Interviewer: The target is PqqD from Lysobacter, the pyrroloquinoline quinone biosynthesis peptide chaperone.
Target sequence: MATLTPSSVLRLASGVRLCRDVVRGQWVLLAPERVIELDDIAYEVLARLDGQGDINSLVALLSRDFQADPSQISDDVMELLDVLHGKQLLCK
Starting binder, a nanobody numbered straight along its chain: EVQLQASGGGLVQAGGSLRLSCAASRSFFSLSTRGWYRQAPGKQRELVASIYGDGRTNYPDSVKGRFAISRDNAENTVYLQMNSLKPEDTAVYYCNTKDFFAQDFWGQGTQVTVSS

Modelled complex:
């Protein structure tokens, strides 16, 4: 499967959306035929996907919002997005 | 792969205090949901504190008001301040973190012993 780069621009795939599971008090990613539980920080990453900014800009937003060094979080953000892209839950 | 390293346990008299720490190998996991659990001999592991990425905390009634979880994102470290310790707090204490998909990862435990 093609690997993402920091210049890739992503959005949630058609039919996929972020949703609050009010019973469990956590965020989930809803897709056709499956529900994927998310930790809060995974939600924060995915909530910032707008289909316009690239992954570099996404890391910068997260770094600002969580007061974290972008080099420290970049690999984890890429890992999350690569997994979801490989599952066809994200698209360009 | 995330590695968690818990420290700060020891022997303390009842009424005393200890501060546990748990360092993570990657900074992003210090923003993930983190927790402290304990297990006494012959008992099941139980939650004693959790802290979410947004800073919210949760405690069971047995430790509420005595234990406080906190995080230092710059050091990738989570702490558990334990005050007013009782002999029934004696246990091995474990830290954990959740990955992006809410799956638990565990560190090595640290022994806390509270003498009467």
């Amino acid at each position: 499967m093609a690997t993402l780069t920091p210049s890739s621009v992503l959005r949630l795939a058609s039919g996929v959306r972020l949703c609050r599971d009010v019973v469990r008090g956590q965020w989930v990613l809803l897709a056709p035929e499956r529900v994927i539980e998310l930790d809060d920080i995974a939600y924060e990453v995915l909530a910032r996907l707008d289909g316009q900014g690239d992954i570099n800009s996404l890391v910068a937003l997260l770094s600002r919002d969580f007061q974290a060094d972008p080099s420290q979080i970049s690999d984890d953000v890429m890992e999350l997005l690569d997994v979801l892209h490989g599952k066809q839950l994200l698209c360009k | 792969e995330v590695q968690l390293q818990a420290s700060g346990g020891g022997l303390v008299q009842a009424g005393g205090s200890l501060r546990l720490s748990c360092a993570a190998s990657r900074s992003f996991f210090s923003l993930s949901t983190r927790g402290w659990y304990r297990q006494a001999p012959g008992k099941q592991r139980e939650l004693v504190a959790s802290i979410y990425g947004d800073g919210r905390t949760n405690y069971p009634d047995s430790v509420k008001g005595r234990f406080a979880i906190s995080r230092d994102n710059a050091e990738n470290t989570v702490y558990l301040q334990m005050n007013s310790l009782k002999p029934e707090d004696t246990a091995v204490y474990y830290c954990n973190t959740k990955d992006f998909f809410a799956q638990d990862f565990w560190g090595q435990g640290t022994q806390v012993t509270v003498s009467s």
Everything said here about structure or binding is a computer's estimate from predicted interfaces; none of it has been measured. Trial one is A102K, in the binder's CDR3 loop. What happens when that small alanine becomes a long, charged lysine?

Designer: It comes out behind in the prediction, by a plain margin, so the working design stays as it was. The binder's A102 only grazes the target's E37, L38 and D39. K102 lies against L38 and D39 and adds a hydrogen bond to the target's Q26. That looks like a gain on paper, and the contacts don't explain the loss.

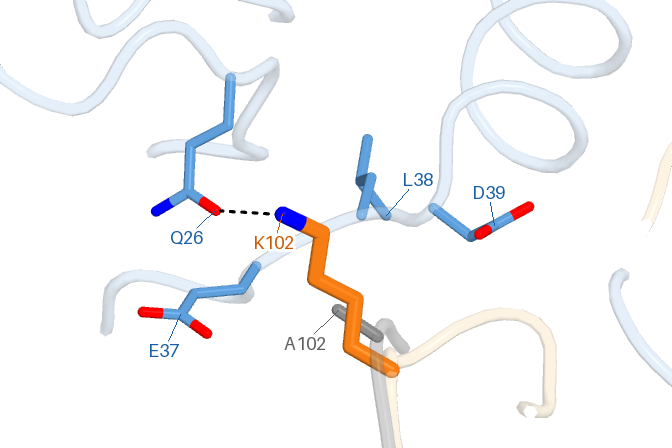
A102K in close-up, with the old side chain in gray, the new one in orange and the target's Q26, E37, L38 and D39 in blue. Each close-up shows one of several predicted models, with close polar atoms joined by dashes; the description keeps to bonds found in a majority of the models.

Interviewer: Next, three swaps together: L31K in CDR1, Y52I in CDR2 and F100Q in CDR3. Two of them put polar groups where there were greasy ones.

Designer: The trio is a much poorer predicted binder and is dropped. In the working design, L31 packs against the target's I41 and F66, while Y52 makes only slight contact with D40. F100 rests on I41, A42, D76 and L80, and its backbone hydrogen-bonds to the backbone of D39. The model finds no reliable placement for the variant, so its new contacts can't be read. A charged lysine facing I41 and F66 may be part of the trouble, but the three swaps can't be separated.

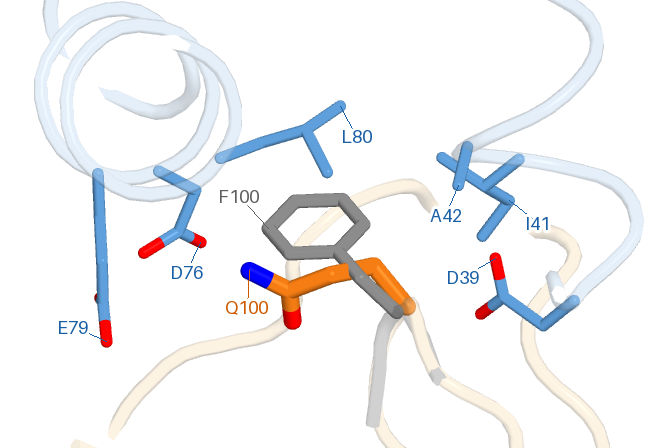
F100Q in close-up, with the target's D39, I41, A42, D76, E79 and L80.

Interviewer: Now a single swap in CDR3, F101V. It stays hydrophobic but gives up the aromatic ring.

Designer: The calculation strongly disfavors it, and F101 stays. That phenylalanine sits among the target's I36, L38, L80, V83 and L84, an almost wholly greasy patch. With valine, the model no longer settles on a dependable pose. Valine is probably too small to fill the space the ring occupies.

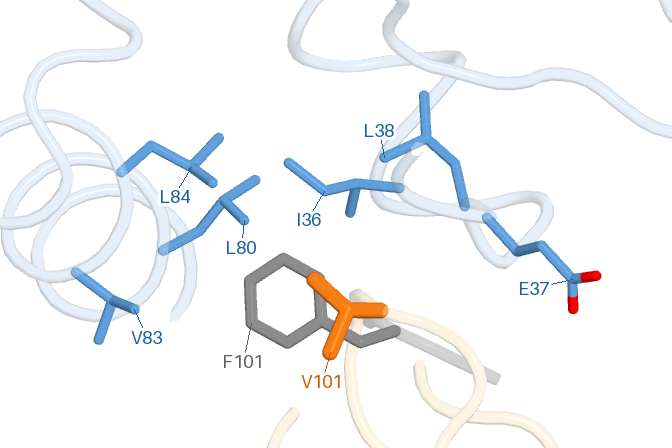
F101V in close-up, beside the target's I36, E37, L38, L80, V83 and L84.

Interviewer: Back to CDR1 for S30R, which replaces a small serine with a long, positively charged side chain.

Designer: This one is favored by the calculation, and S30R joins the working design. S30 has no steady contact with the target. R30 lies along the target's Q72, and its side chain hydrogen-bonds to that residue's backbone. It also forms a salt bridge with D76, while the backbone of R30 hydrogen-bonds to D76 as well. The likely reason is charge: a positive group now faces an acidic residue.

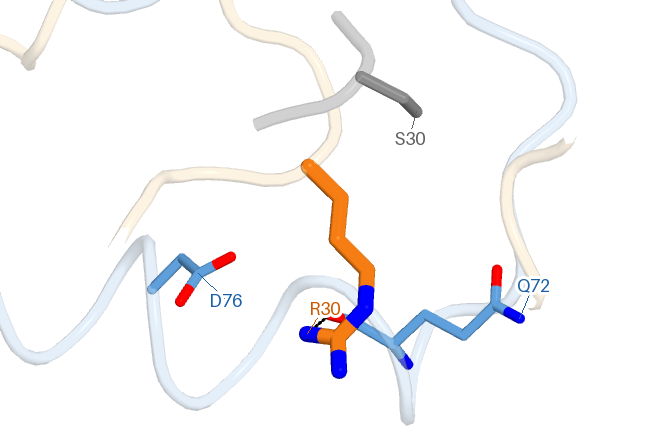
S30R in close-up, with the target's Q72 and D76.

Interviewer: With arginine in place there, the next trial takes R30K together with F101N and A102N. The first keeps the positive charge, and the other two bring polar side chains into CDR3.

Designer: Together they are predicted to be very harmful, so all three are discarded. R30 has the Q72 and D76 contacts just described, F101 has its greasy patch, and A102 lightly touches Q26, E37, L38 and D39. None of the replacements gets a trustworthy position. Polar asparagine is a doubtful fit for the hydrophobic surroundings of F101, though this trial can't say how much each swap costs.

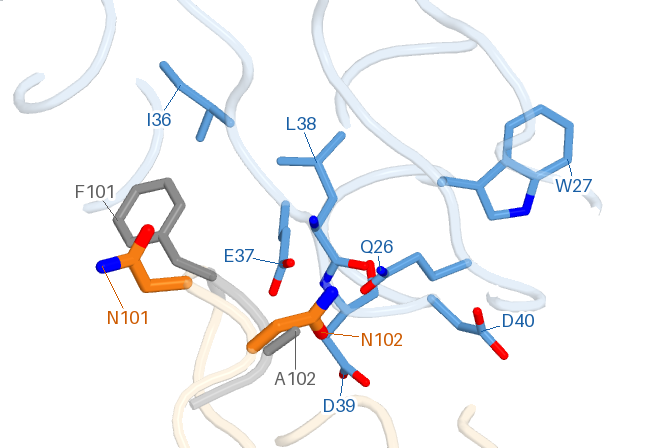
F101N and A102N in close-up, with the variant laid onto the earlier design's pose near the target's Q26, W27, I36, E37, L38, D39 and D40.

Interviewer: Then one swap in each loop: F29I in CDR1, D54R in CDR2 and D99H in CDR3.

Designer: The combination falls far behind in the prediction, and the working design doesn't change. F29 packs on the target's I41, I73, D76 and V77. D54 rests on F66, and D99 just brushes D39. The variant has no confident placement, so we can't see what replaces those contacts. Isoleucine lacks the flat ring of phenylalanine, which may matter, but the blame can't be divided among the three.

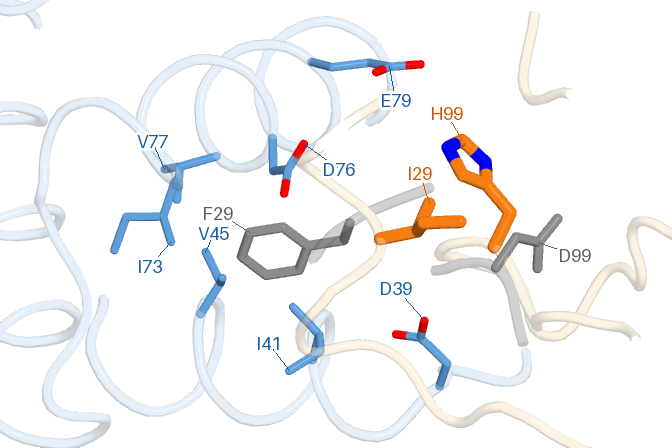
F29I and D99H in close-up, with the target's D39, I41, V45, I73, D76, V77 and E79.

Interviewer: Now a CDR3 pair, K98R and F100N. One trades a positive charge for another, and the other trades a large aromatic for a small polar group.

Designer: The pair is a far better predicted binder, and both swaps are carried forward. Position 98 goes from packing on the target's D39 to lightly touching Q26 and D39. N100 keeps the backbone-to-backbone hydrogen bond with D39 but packs only on A42 and L80, giving up I41 and D76. Elsewhere, F29 gains contact with V45, and T33 shifts its hydrogen bonding from D39 to D40. Perhaps a small polar side chain suits the neighborhood of D39, but the two swaps were never tested apart.

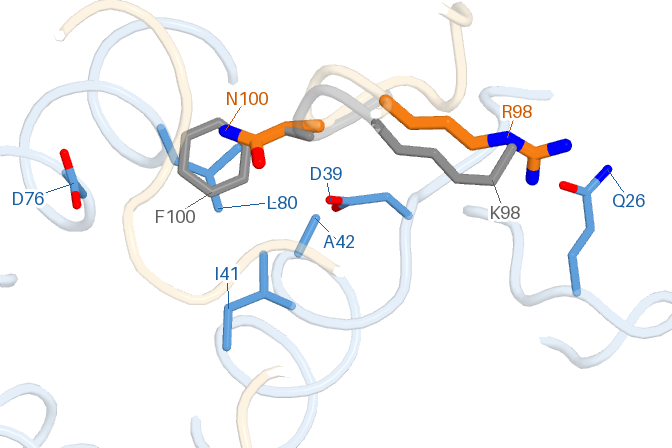
F100N and K98R in close-up, with the target's Q26, D39, I41, A42, D76 and L80.

Interviewer: The following trial changes both of those positions again, with R98K and N100L, and adds R30A in CDR1.

Designer: It is a much poorer predicted binder, and the working design keeps R30, R98 and N100. A30 still touches the target's Q72 but loses the salt bridge and the backbone hydrogen bond to D76. K98 has no steady contact. L100 keeps the D39 backbone bond and packs more widely, on I41, A42, D76 and L80, yet F29 loses I41, V45 and D76. Losing the charge pairing at D76 probably hurts, though the other two swaps may share the cost.

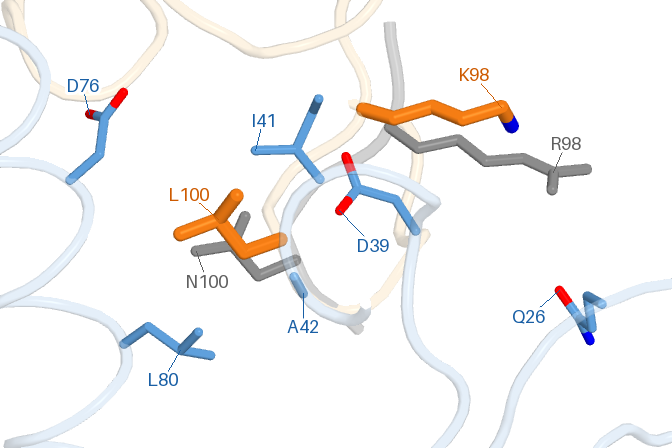
N100L and R98K in close-up, with the target's Q26, D39, I41, A42, D76 and L80.

Interviewer: Next come D54N in CDR2 and R98G in CDR3. Each removes a charge, and the glycine removes the whole side chain.

Designer: Strongly disfavored by the calculation, so neither is kept. D54 packs on the target's F66, and R98 makes slight contact with Q26 and D39. Those are modest contacts, and the variant has no dependable pose to compare them with. The contacts alone don't account for so large a drop.

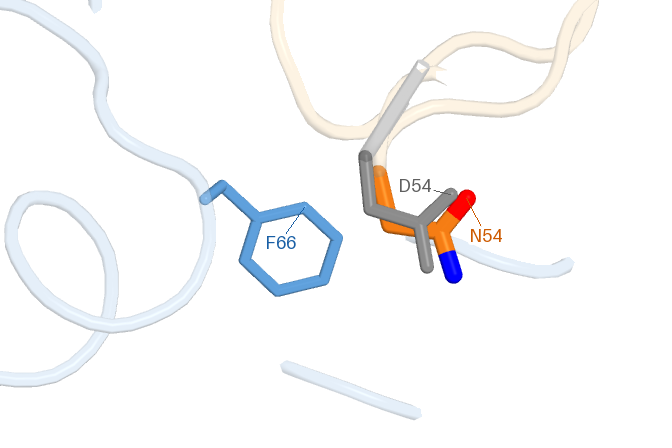
D54N in close-up, with the variant laid onto the earlier design's pose beside the target's F66.

Interviewer: Another trio: S32N in CDR1, D54I in CDR2 and N100Y in CDR3.

Designer: It comes out far behind in the prediction and is set aside. Some local contacts actually grow: I54 reaches the target's A68 as well as F66, and Y100 keeps its earlier contacts while adding a hydrogen bond to the backbone of D76. N32, however, loses the faint touch S32 had on D39 and I41. The whole binder also shifts, and F29 lets go of I41, V45 and V77. That lost hydrophobic contact is a plausible cause, but no single swap can be blamed.

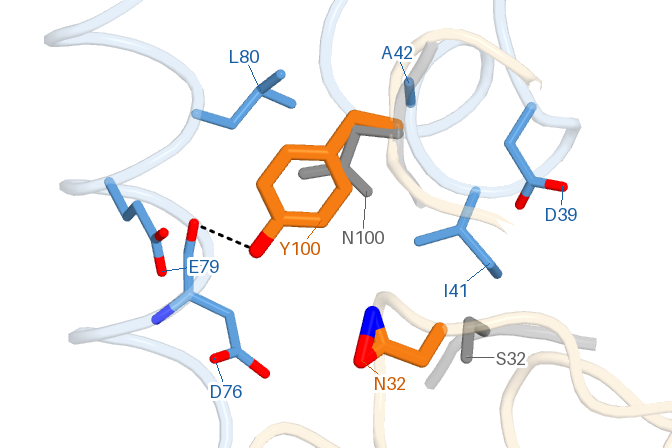
N100Y and S32N in close-up, with the target's D39, I41, A42, D76, E79 and L80.

Interviewer: Then F28Q in CDR1, G55R in CDR2 and D104E in CDR3. That is one greasy residue made polar, one positive charge added and one acid swapped for another.

Designer: The set is a better predicted binder, by a plain margin, and all three swaps enter the working design. By this stage F28 only grazes the target's D76, and Q28 does the same. Position 104 has no steady target contact before or after. The visible change is R55, whose side chain hydrogen-bonds to the backbone of Q67, where G55 touched nothing steadily. That bond may be the source of the gain, but no trial isolates it.

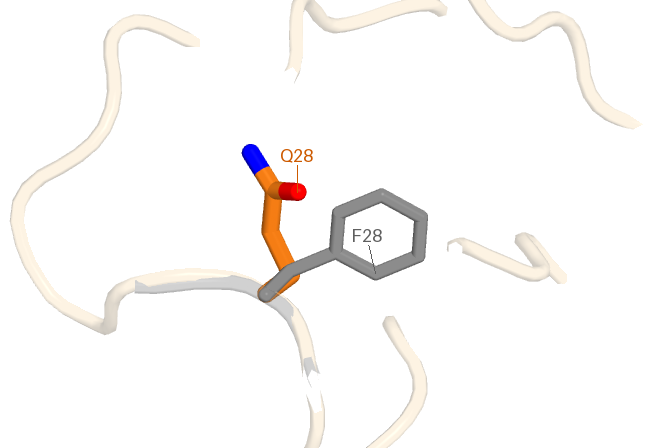
F28Q in close-up, with no target residue near enough to be drawn.

Interviewer: L31N comes next, on its own. A greasy CDR1 side chain becomes a small polar one.

Designer: It is predicted to be very harmful, and L31 stays. This leucine now packs on the target's I41, F66, A68 and I73, all hydrophobic. With asparagine, the model has no confident arrangement to offer. A polar side chain is likely a poor match for those neighbors, and since nothing else changes, the loss belongs to this swap.

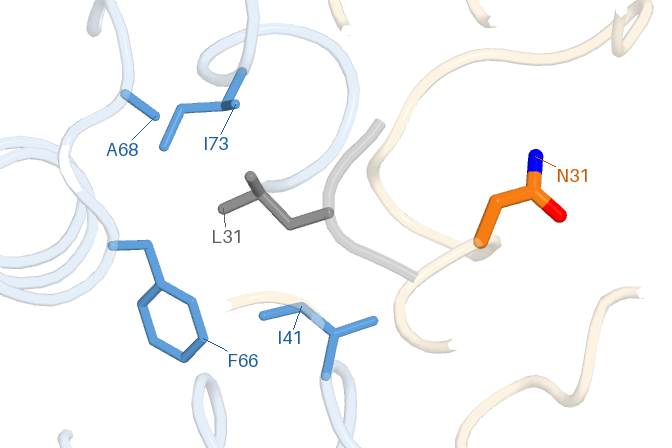
L31N in close-up, with the variant laid onto the earlier design's pose among the target's I41, F66, A68 and I73.

Interviewer: The same position again, with L31Q, this time alongside G53Q in CDR2.

Designer: The pair is a far poorer predicted binder, and the working design holds. Q31 keeps only a slight touch on the target's D39, in place of four hydrophobic partners. Q53 gains packing on I41, where G53 had merely brushed F66. The pose moves: R26 and S27 pick up contacts with D76, while F29 loses D76 and R30 loses Q72. The polar group at 31 probably costs more than those gains return, though G53Q may contribute.

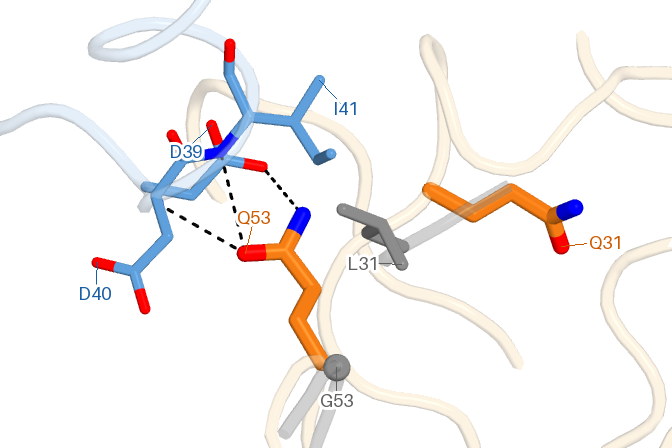
L31Q and G53Q in close-up, with the old binder laid onto the new pose, near the target's D39, D40 and I41.

Interviewer: Now F29Y in CDR1, a single swap that keeps the ring and adds a hydroxyl.

Designer: The calculation strongly disfavors it, and F29 remains. F29 packs on the target's I41, V45, D76 and V77. The tyrosine version gets no reliable pose, so its own contacts are unknown. The added polar group may be unwelcome against such largely greasy surroundings.

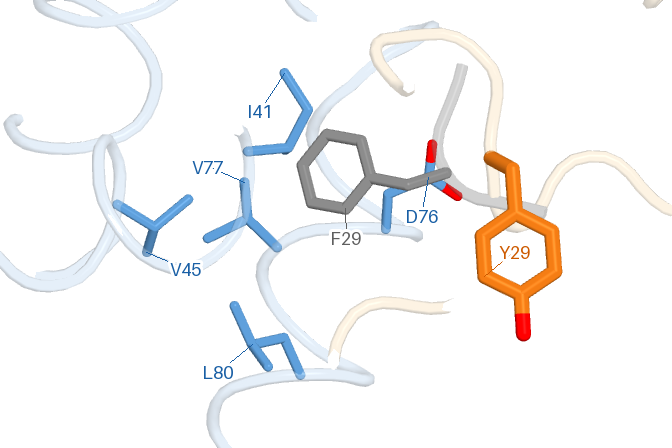
F29Y in close-up, with the target's I41, V45, D76, V77 and L80.

Interviewer: Three tyrosines at once: D54Y in CDR2, with R98Y and F101Y in CDR3.

Designer: They come out far behind in the prediction, and none is adopted. In the working design, D54 packs on the target's F66, R98 brushes D39, and F101 packs on I36, V83 and L84. No trustworthy placement comes back for the variant. Extra aromatic surface doesn't rescue it, and the three effects can't be told apart here.

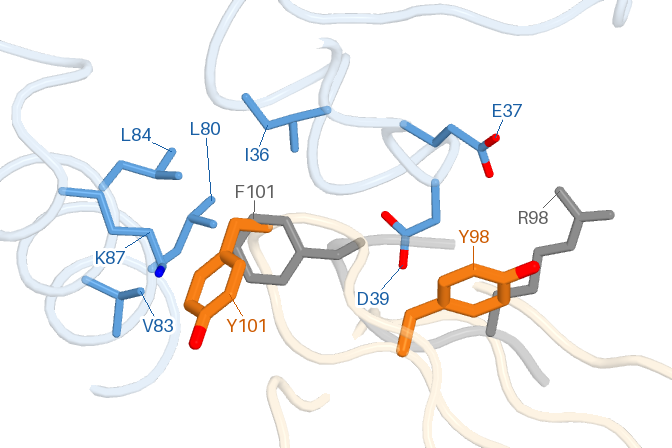
F101Y and R98Y in close-up, with the target's I36, E37, D39, L80, V83, L84 and K87.

Interviewer: F101Y appears again, now with S32N in CDR1 and N100G in CDR3.

Designer: This is also a much poorer predicted binder, so the working design is unchanged. N100 hydrogen-bonds to the target's D39, backbone to backbone and through a further bond, and packs on A42 and L80. S32 offers only a light touch on D39 and I41. The variant's pose can't be trusted. Glycine has no side chain to replace the asparagine's, which may contribute, but the trial doesn't separate the swaps.

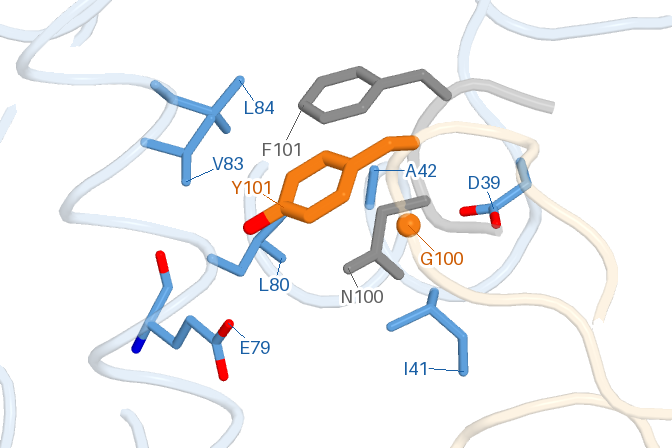
F101Y and N100G in close-up, with the target's D39, I41, A42, E79, L80, V83 and L84.

Interviewer: Back to position 29 for F29M, which is alone and still hydrophobic, but flexible rather than aromatic.

Designer: It is predicted to be very harmful, and the phenylalanine stays. M29 holds the target's I41 and D76 but loses V45 and V77. L31 also loses A68, while F101 gains L80. Greasiness alone doesn't seem to be enough here; the aromatic ring appears to matter.

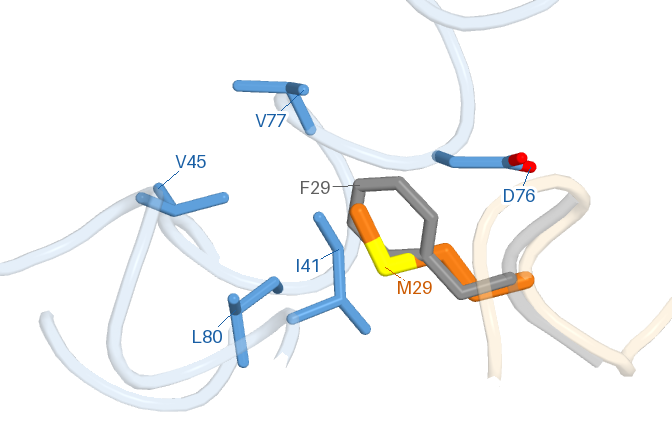
F29M in close-up, with the target's I41, V45, D76, V77 and L80.

Interviewer: And F101Y by itself, with no companions to confuse the reading?

Designer: By itself it still falls far behind in the prediction, and F101 is kept. Y101 holds the target's I36 and gains L80, but loses V83 and L84. Around it, T33 trades its D40 hydrogen bond for bonds to D39, Y52 packs on D40, L31 loses A68 and A102 loses E37. The tyrosine's hydroxyl is probably a poor fit for this greasy patch.

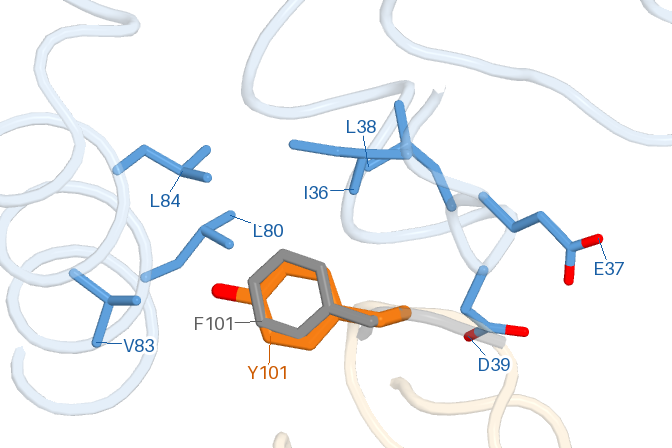
F101Y in close-up, with the target's I36, E37, L38, D39, L80, V83 and L84.

Interviewer: So which design stands as the overall best?

Designer: The one carrying S30R, K98R, F100N, F28Q, G55R and D104E. It is a far better predicted binder than the starting nanobody, and its modelled interface is confident.
Final binder: EVQLQASGGGLVQAGGSLRLSCAASRSQFRLSTRGWYRQAPGKQRELVASIYGDRRTNYPDSVKGRFAISRDNAENTVYLQMNSLKPEDTAVYYCNTRDNFAQEFWGQGTQVTVSS

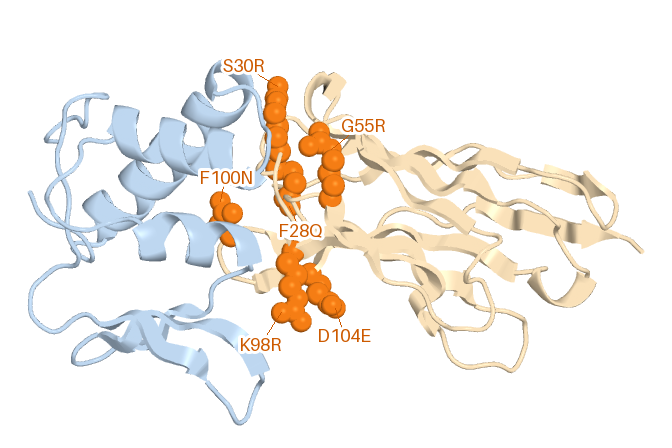
The whole final complex, with the target in pale blue, the binder in pale orange and the side chains that differ from the start as orange spheres.

Interviewer: What does this target want from a binder?

Designer: The predictions favor three hydrophobic anchors. Binder position 29 wants phenylalanine against the target's I41, V45 and V77; tyrosine and methionine each fail alone. Position 101 also wants phenylalanine, against I36, V83 and L84; valine and tyrosine each fail alone. Position 31 wants leucine among I41, F66, A68 and I73. Asparagine fails there alone, and lysine and glutamine fail in company.

Around those anchors, polar contacts help. Arginine at 30 is favored on its own merits, beside Q72 and D76. Its salt bridge isn't listed in the final model, but its hydrogen bonds are. Lysine and alanine there appear only in losing combinations. Asparagine at 100, bonded to D39, arrives with arginine at 98, so their shares of the gain are unknown. Arginine at 55, reaching the backbone of Q67, likewise arrives with two other swaps.

Position 102 is best left as alanine, since lysine alone is predicted to be worse. Aspartate at 54 is also safest kept, although every replacement was tried alongside other swaps. Above all, avoid polar groups at 29, 31 and 101, and don't assume that an added contact means better predicted binding: several losing variants gained some.